# A minibinder on the loop of an S4 domain

The surface this binder covered had two parts: a short stretch of helix, and a long loop in which a pair of leucines was followed by a run of lysines and arginines. It belonged to an RNA-binding S4 domain-containing protein, and the 93-residue minibinder met it with its first and third helices.

Target sequence: MPETKKIKINTEYIKLDQLLKFAGLTMTGGEAKTAVASGSVMVNGAPCLLRGKKIRAGDTVSYNGVVIEVISQ

Starting binder: SSDGSEDDVVDEALIDQFEDTADKLVEATKAEVKKKGESREAFLEKLEKLLNPAMEALLKRKKSAKFRKMAEILAKQIIDMAKDDLKEGGDGG

Predicted complex (target, then binder):
Amino acid sequence: MPETKKIKINTEYIKLDQLLKFAGLTMTGGEAKTAVASGSVMVNGAPCLLRGKKIRAGDTVSYNGVVIEVISQ
Amino acid sequence: SSDGSEDDVVDEALIDQFEDTADKLVEATKAEVKKKGESREAFLEKLEKLLNPAMEALLKRKKSAKFRKMAEILAKQIIDMAKDDLKEGGDGG
């Protein structure tokens, strides 16, 4: 059963690797970069290998059975 | 599928290496274009011409369809992000 989290950002965007750390899906930046490089992170339903991808309110990110919905503050 | 193998670990390391190289190429190309006052089209052409050899160098180290596809996707994502950054920065109104 996928776990869903809603993550509020108060900026225009957050980088994908920062989002994974901020949401607690990884503990470090190195772990976040590895997760993205493995092709296991999906952004809006498509694999994203770009760890610096700008994630904005309305975007959906998934990794390791967890779905993140990014929303504005 | 037959994933989760040691090949996946090597793929991850090589993709991470390519992304590190690409980050450096993007920053160096931005600095060069800014110093010389070149157009956004010149920036994109230079960046693409640098990314292709970097990708080919990694493909010589590992020749798998999965790795090639991952590297191609990443290269496209880098170019697409650079294009979007240039368009957003161009709005003077």
């Amino acid at each position: 059963m996928p776990e869903t989290k809603k993550i509020k950002i108060n900026t225009e965007y957050i980088k994908l690797d920062q989002l994974l750390k901020f949401a607690g899906l990884t503990m470090t930046g190195g772990e976040a970069k590895t997760a993205v490089a493995s092709g296991s992170v999906m952004v809006n339903g498509a694999p994203c290998l770009l760890r610096g991808k700008k994630i904005r309110a309305g975007d959906t990110v998934s990794y390791n059975g967890v779905v993140i919905e990014v929303i504005s503050q | 599928s037959s994933d989760g193998s040691e090949d996946d670990v090597v793929d991850e390391a090589l993709i991470d290496q390519f992304e590190d190289t690409a980050d450096k190429l993007v920053e160096a190309t931005k600095a060069e274009v800014k110093k010389k006052g070149e157009s956004r089209e010149a920036f994109l052409e230079k960046l693409e011409k640098l990314l292709n050899p970097a990708m080919e160098a990694l493909l010589k180290r590992k020749k798998s369809a999965k790795f090639r596809k991952m590297a191609e996707i990443l290269a496209k994502q880098i170019i697409d992000m650079a294009k979007d950054d240039l368009k957003e920065g161009g709005d003077g109104g």

The structures were computed, as was every verdict on whether a mutation strengthened, weakened or preserved binding; nothing was measured. Each variant was made from the running best and compared with it.

At the start, the binder's helix 3 lay along the target's loop, from P47 to R56. Helix 1 reached the target's A37 and offered D16 and E19 as salt-bridge partners for its R51.

## Helix 3 and the start of helix 1

The first mutation was I73A, at a helix 3 isoleucine that rested against the target's L49. Taken on its own, it appeared to disfavor predicted binding, and the starting design stayed the running best. The alanine variant could not be placed on the target with confidence, so its contacts were unknown. A lone methyl group probably left too little to cover the leucine.

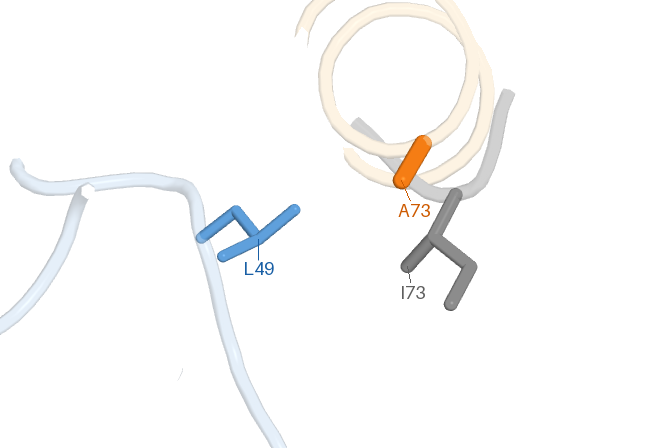
I73A beside the target's L49, with the old side chain in gray, the new one in orange and target residues in blue. Each close-up shows one of several predicted models, with close polar atoms joined by dashes; the text follows the consensus of the predictions, so the two can differ.

Farther along helix 3, E88R replaced a glutamate that formed a salt bridge with the target's R56. It seemed to leave predicted affinity higher, and the variant became the running best. R88 lay against R56 despite their like charges, and the binder's M81 gained contact with the target's K53. Arginines can stack their flat guanidinium groups, which may have offset the repulsion, but the contacts did not fully explain why this beat a salt bridge.

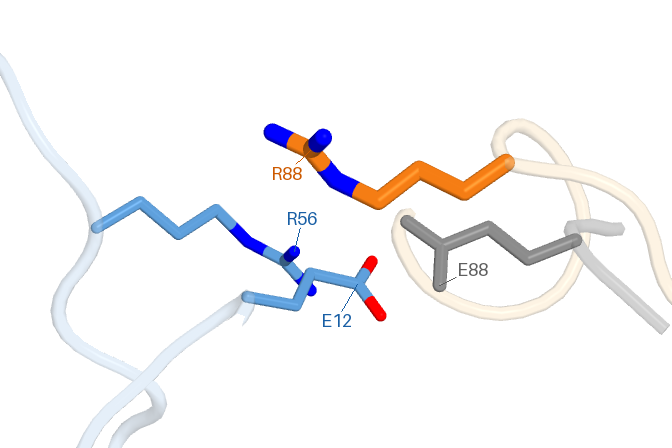
E88R with the target's E12 and R56.

D8T changed a helix 1 aspartate that had no lasting contact with the target. The variant was predicted to bind about as tightly as the running best and was not kept. The threonine made no steady contact either. A salt bridge appeared elsewhere, between the binder's D84 and the target's R56, without any evident benefit.

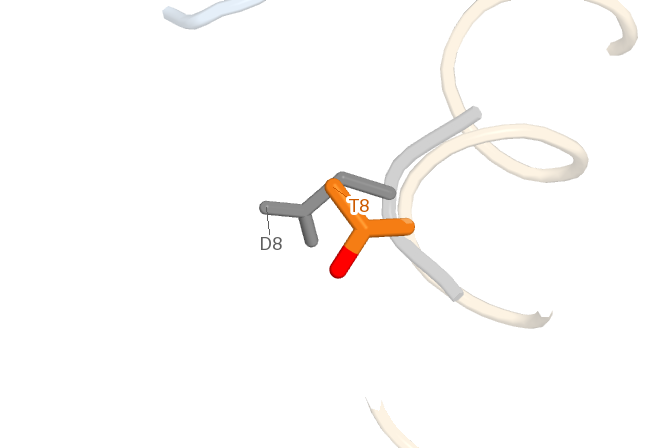
D8T, with the old binder laid onto the new pose and no target residue close enough to draw.

M81Q altered a helix 3 methionine that leaned on the target's L50 and K53. The computed change in binding was an increase, and the mutation was carried forward. Glutamine kept those contacts, reached K54, and hydrogen-bonded to the backbone of the target's G52 and K54. Loops often leave backbone groups unpaired, and an amide on a side chain of similar length could probably satisfy them as methionine could not.

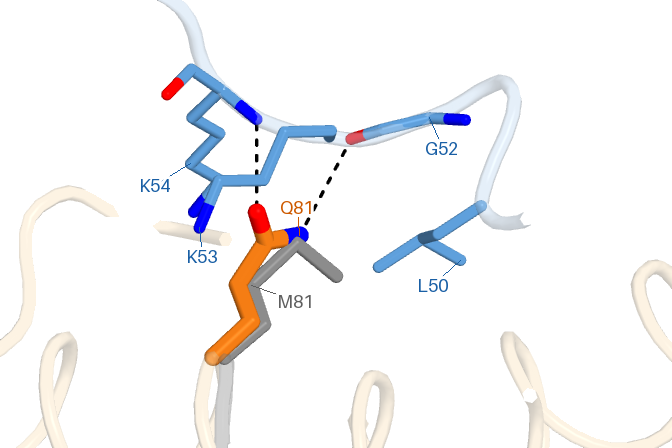
M81Q with the target's L50, G52, K53 and K54.

D8T came up again, now on the E88R/M81Q background, where D8 still had no steady partner. I'd call it neutral for predicted binding, and the running best was unchanged. T8 again stayed clear of the target, which probably explained why the swap mattered so little.

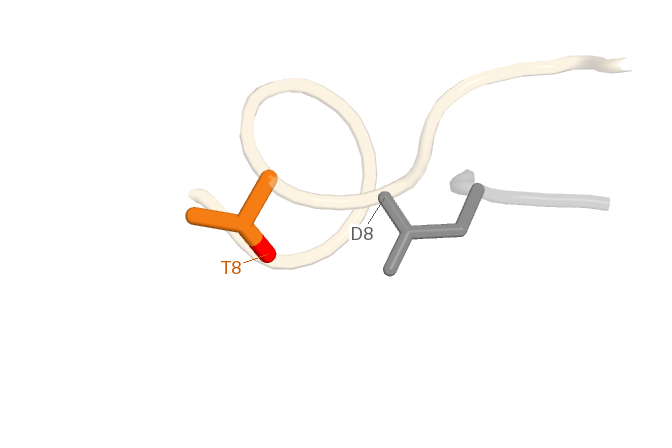
D8T on the newer background, with the old binder laid onto the new pose and no target residue in range.

L74M changed a helix 3 leucine that nestled against the target's L49 and L50. By itself, it appeared neutral for modelled binding and was not kept. Methionine touched the same leucines, while the contacts around it shifted. The binder's E12 gained a hydrogen bond to the target's T34, and its I78 met L50. Meanwhile Q77 lost its hydrogen bond to the L50 backbone, and Q81 lost both its contact with L50 and its bond to G52. These gains and losses may have roughly cancelled.

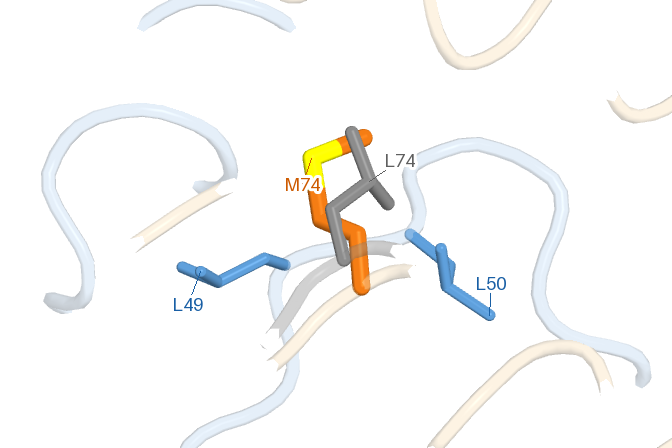
L74M with the target's L49 and L50.

## The binder's C-terminal side

L25I/D91A/G93D combined a helix 1 mutation with two in the tail. Of the old residues, only D91 engaged the target, through a salt bridge to K54. Together they seemed to leave predicted affinity where it was, and none was carried forward. None of the new residues held a contact, so the salt bridge was gone. An exposed ion pair on a flexible tail may have been worth little, though the combination hid the individual effects.

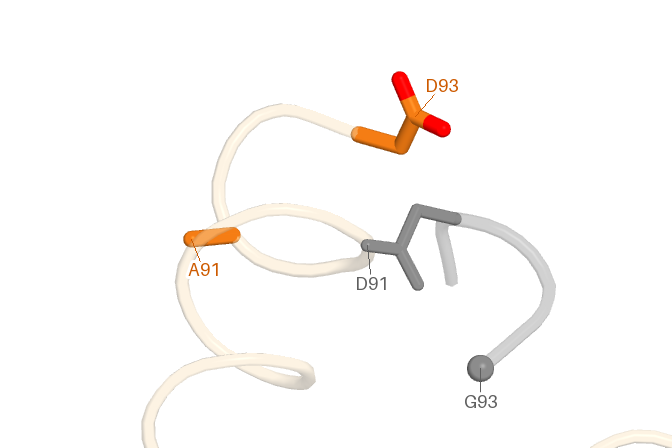
D91A and G93D, with the old binder laid onto the new pose and no target residue near enough to show.

D84E lengthened a helix 3 aspartate that had no steady partner in the running best. The variant was expected to bind about equally well and was set aside. The glutamate only grazed the target's R56, probably too lightly to matter.

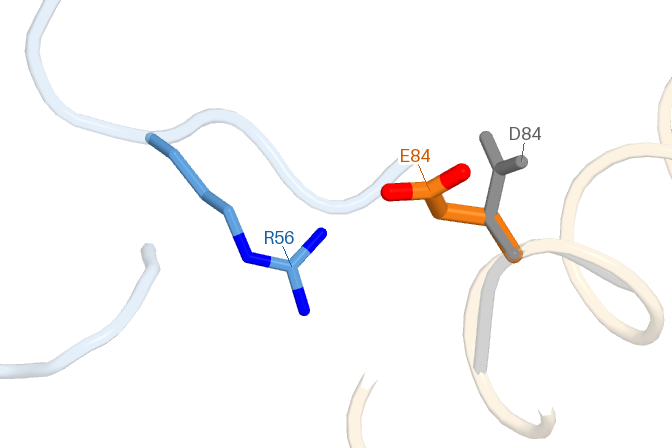
D84E with the target's R56.

## Position 77 and the target's backbone

In the middle of helix 3, Q77 hydrogen-bonded to the backbone of the target's P47, L49 and L50, and lay against C48 and L50. Q77E swapped its amide for a carboxylate. Computed binding decreased, so the glutamine stayed. E77 still sat against the loop and bonded to the L49 and L50 backbone, but the bond to P47 was gone, as was one from the binder's E19 to the target's G52 backbone. Proline's backbone can only accept a hydrogen bond, and a charged glutamate has none to donate, which likely explained part of the loss.

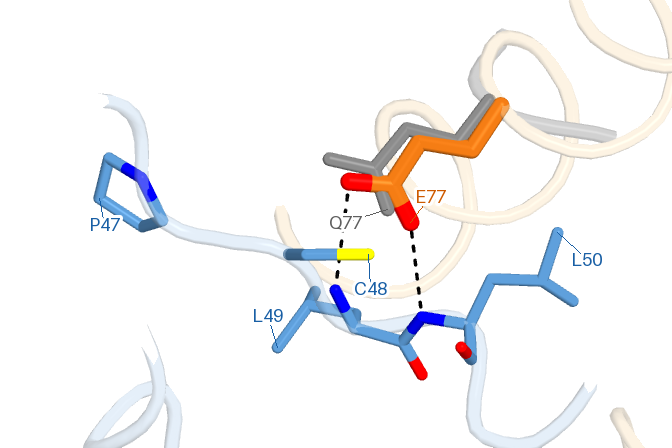
Q77E with the target's P47, C48, L49 and L50.

Q77T put a short, branched alcohol in place of the same backbone-bonding glutamine. I'd call it a heavy loser for predicted binding, and it was dropped. Threonine touched only L50 and made none of the backbone hydrogen bonds. The binder's I78 gained contact with L50, but E19 again lost its bond to G52. Although polar, threonine was apparently too short to reach the loop's backbone.

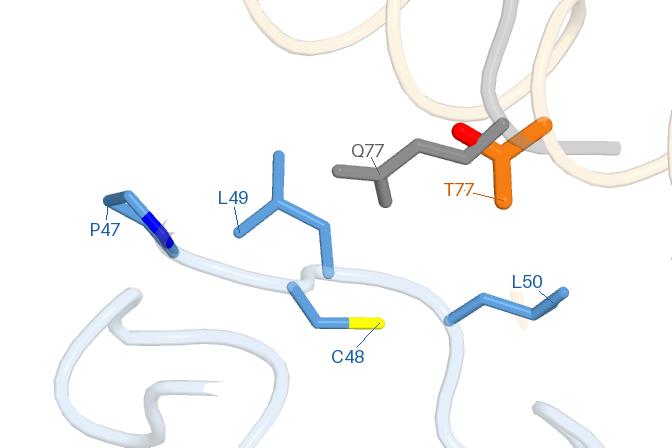
Q77T with the target's P47, C48, L49 and L50.

Q77V replaced that glutamine with a nonpolar side chain of threonine's shape. In isolation, it appeared to strongly disfavor predicted binding and was not kept. No reliable bound arrangement emerged, leaving no contacts to inspect. The series suggested that position 77 needed both reach and an amide: glutamate had only the reach and fared worse, while threonine and valine had neither and fared far worse.

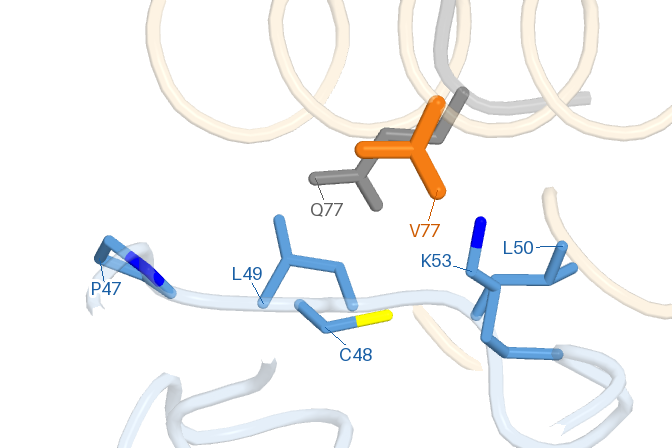
Q77V with the target's P47, C48, L49, L50 and K53.

## Helix 1 and the leucine pair

On the binder's helix 1, E12L replaced a glutamate that lay against the target's A37. It seemed to leave modelled affinity unchanged, and E12 was retained. Leucine touched A37 and also the target's S38, but extra nonpolar contact at this edge of the site apparently added little.

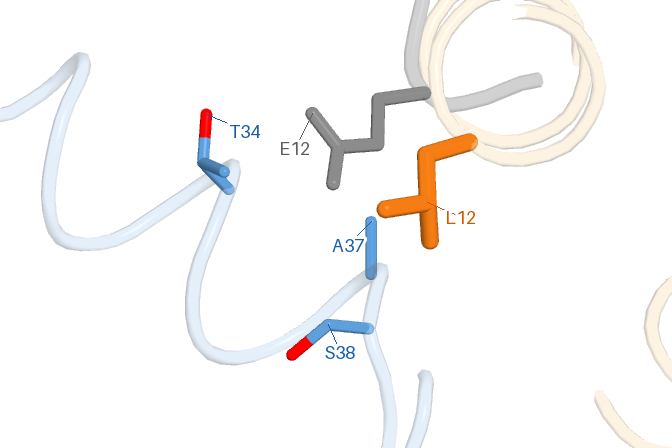
E12L with the target's T34, A37 and S38.

L74S returned to the helix 3 leucine that covered the target's L49 and L50. It was predicted to make the binder far less potent than the running best, and it was discarded. Serine lost L49 and only brushed L50. Since methionine had been tolerated here, the likely requirement was nonpolar bulk more than leucine's exact shape.

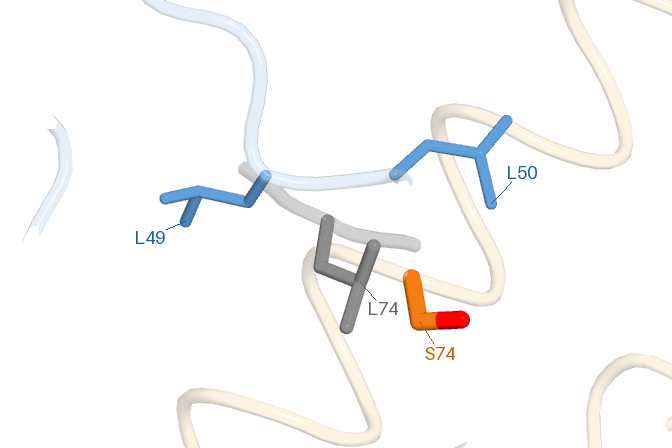
L74S with the target's L49 and L50.

I15Q/E27D/L74M made three changes at once. On helix 1, I15 had only skimmed the target's A37 and E27 had no steady contact, while L74 sat against the leucine pair. Computed binding increased, and all three mutations entered the running best.

Q15 hydrogen-bonded to the A37 backbone, D27 stayed off the target, and M74 kept both leucines. As with L74M alone, the binder's E12 bonded to T34 and I78 met L50, while Q77 lost its L50 backbone bond and Q81 its L50 contact. Q77 also let go of C48. Because L74M had been neutral alone, the new bond from Q15 was a plausible contributor, but no variant separated I15Q from its companions.

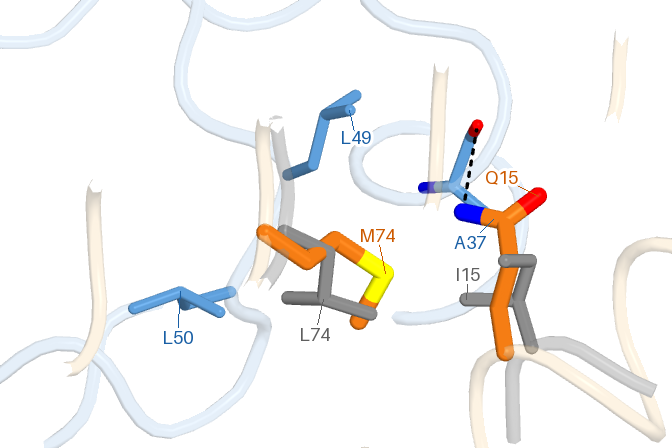
I15Q and L74M with the target's A37, L49 and L50.

D11V changed a helix 1 aspartate with no lasting hold on the target. I'd call it a winner for predicted binding, and it was carried forward. Valine made no steady contact either, but Q15, one turn along the helix, now settled against the target's A37. The effect may have been indirect, and the contacts did not establish a cause.

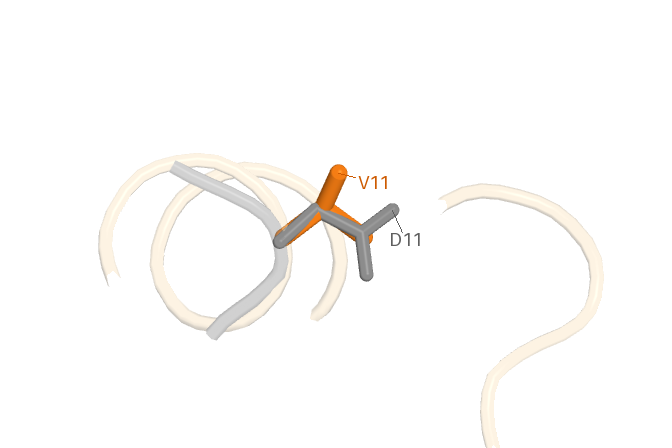
D11V, with no target residue close enough to draw.

## The binder's loops

K63P placed a proline in the loop before helix 3, where the lysine had no steady target contact. Taken alone, it appeared neutral for predicted binding and was not adopted. The proline also stayed off the target, and the loop presumably accommodated its stiffer backbone.

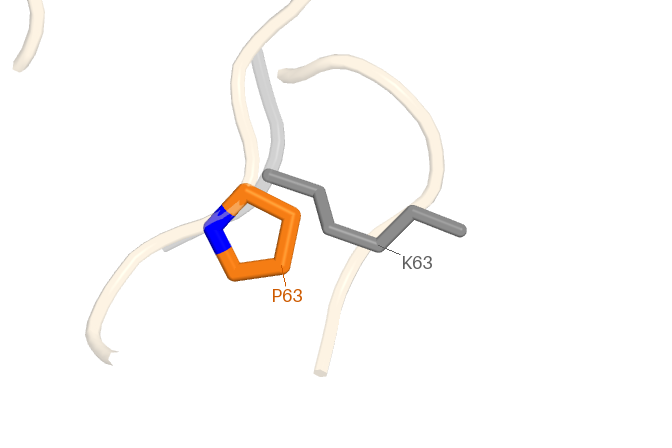
K63P, with no target residue nearby to show.

S2L changed a serine near the binder's N-terminus that likewise had no stable partner. Predicted affinity seemed to stay where it was, and the serine remained. Leucine found no steady contact, so its added bulk probably had nothing on the target to cover.

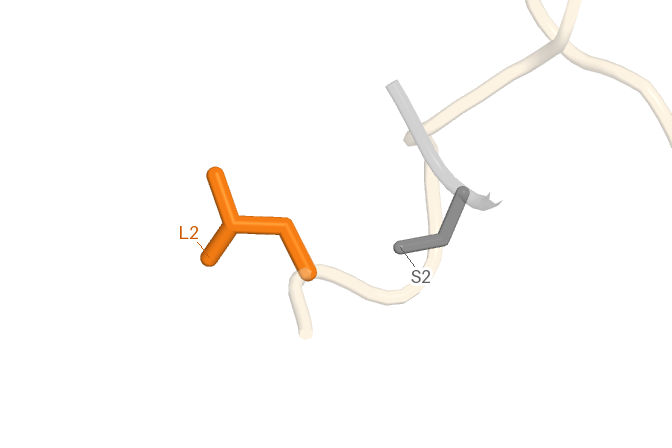
S2L, with the old binder laid onto the new pose and no target residue in range.

## What this target wants

The best design overall carried D11V/I15Q/E27D/L74M/M81Q/E88R. It was predicted to bind far better than the starting design, and its interface was modelled with confidence.

Final binder: SSDGSEDDVVVEALQDQFEDTADKLVDATKAEVKKKGESREAFLEKLEKLLNPAMEALLKRKKSAKFRKMAEIMAKQIIDQAKDDLKRGGDGG

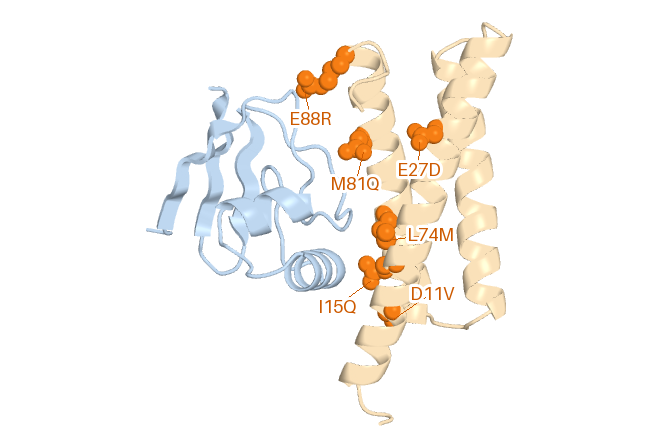
The final complex, with the target in pale blue, the binder in pale orange and the side chains that differ from the start as orange spheres.

The predictions favored nonpolar cover for the target's L49 and L50, supplied by the binder's M70, I73, M74 and I78. Isoleucine was preferred to alanine at position 73, and either leucine or methionine served at 74. They also favored glutamines that could reach the loop's backbone, with Q77 bonding to P47 and L49, and Q81 to K54. On helix 1, Q15 made a similar bond to the target's A37, although its own contribution was never isolated.

Acidic binder residues met the target's positive charges, with D16 and E19 at R51 and D85 at K54 and R56, but those positions were never varied. Charge matching alone was an unreliable guide, since arginine was favored over glutamate at position 88, right beside the target's R56.

Most substitutions away from the interface made no predicted difference, with D11V the clear exception. What the predictions argued against was shrinking the side chains at 73 and 74, or trading the glutamine at 77 for an acid or a short, branched residue.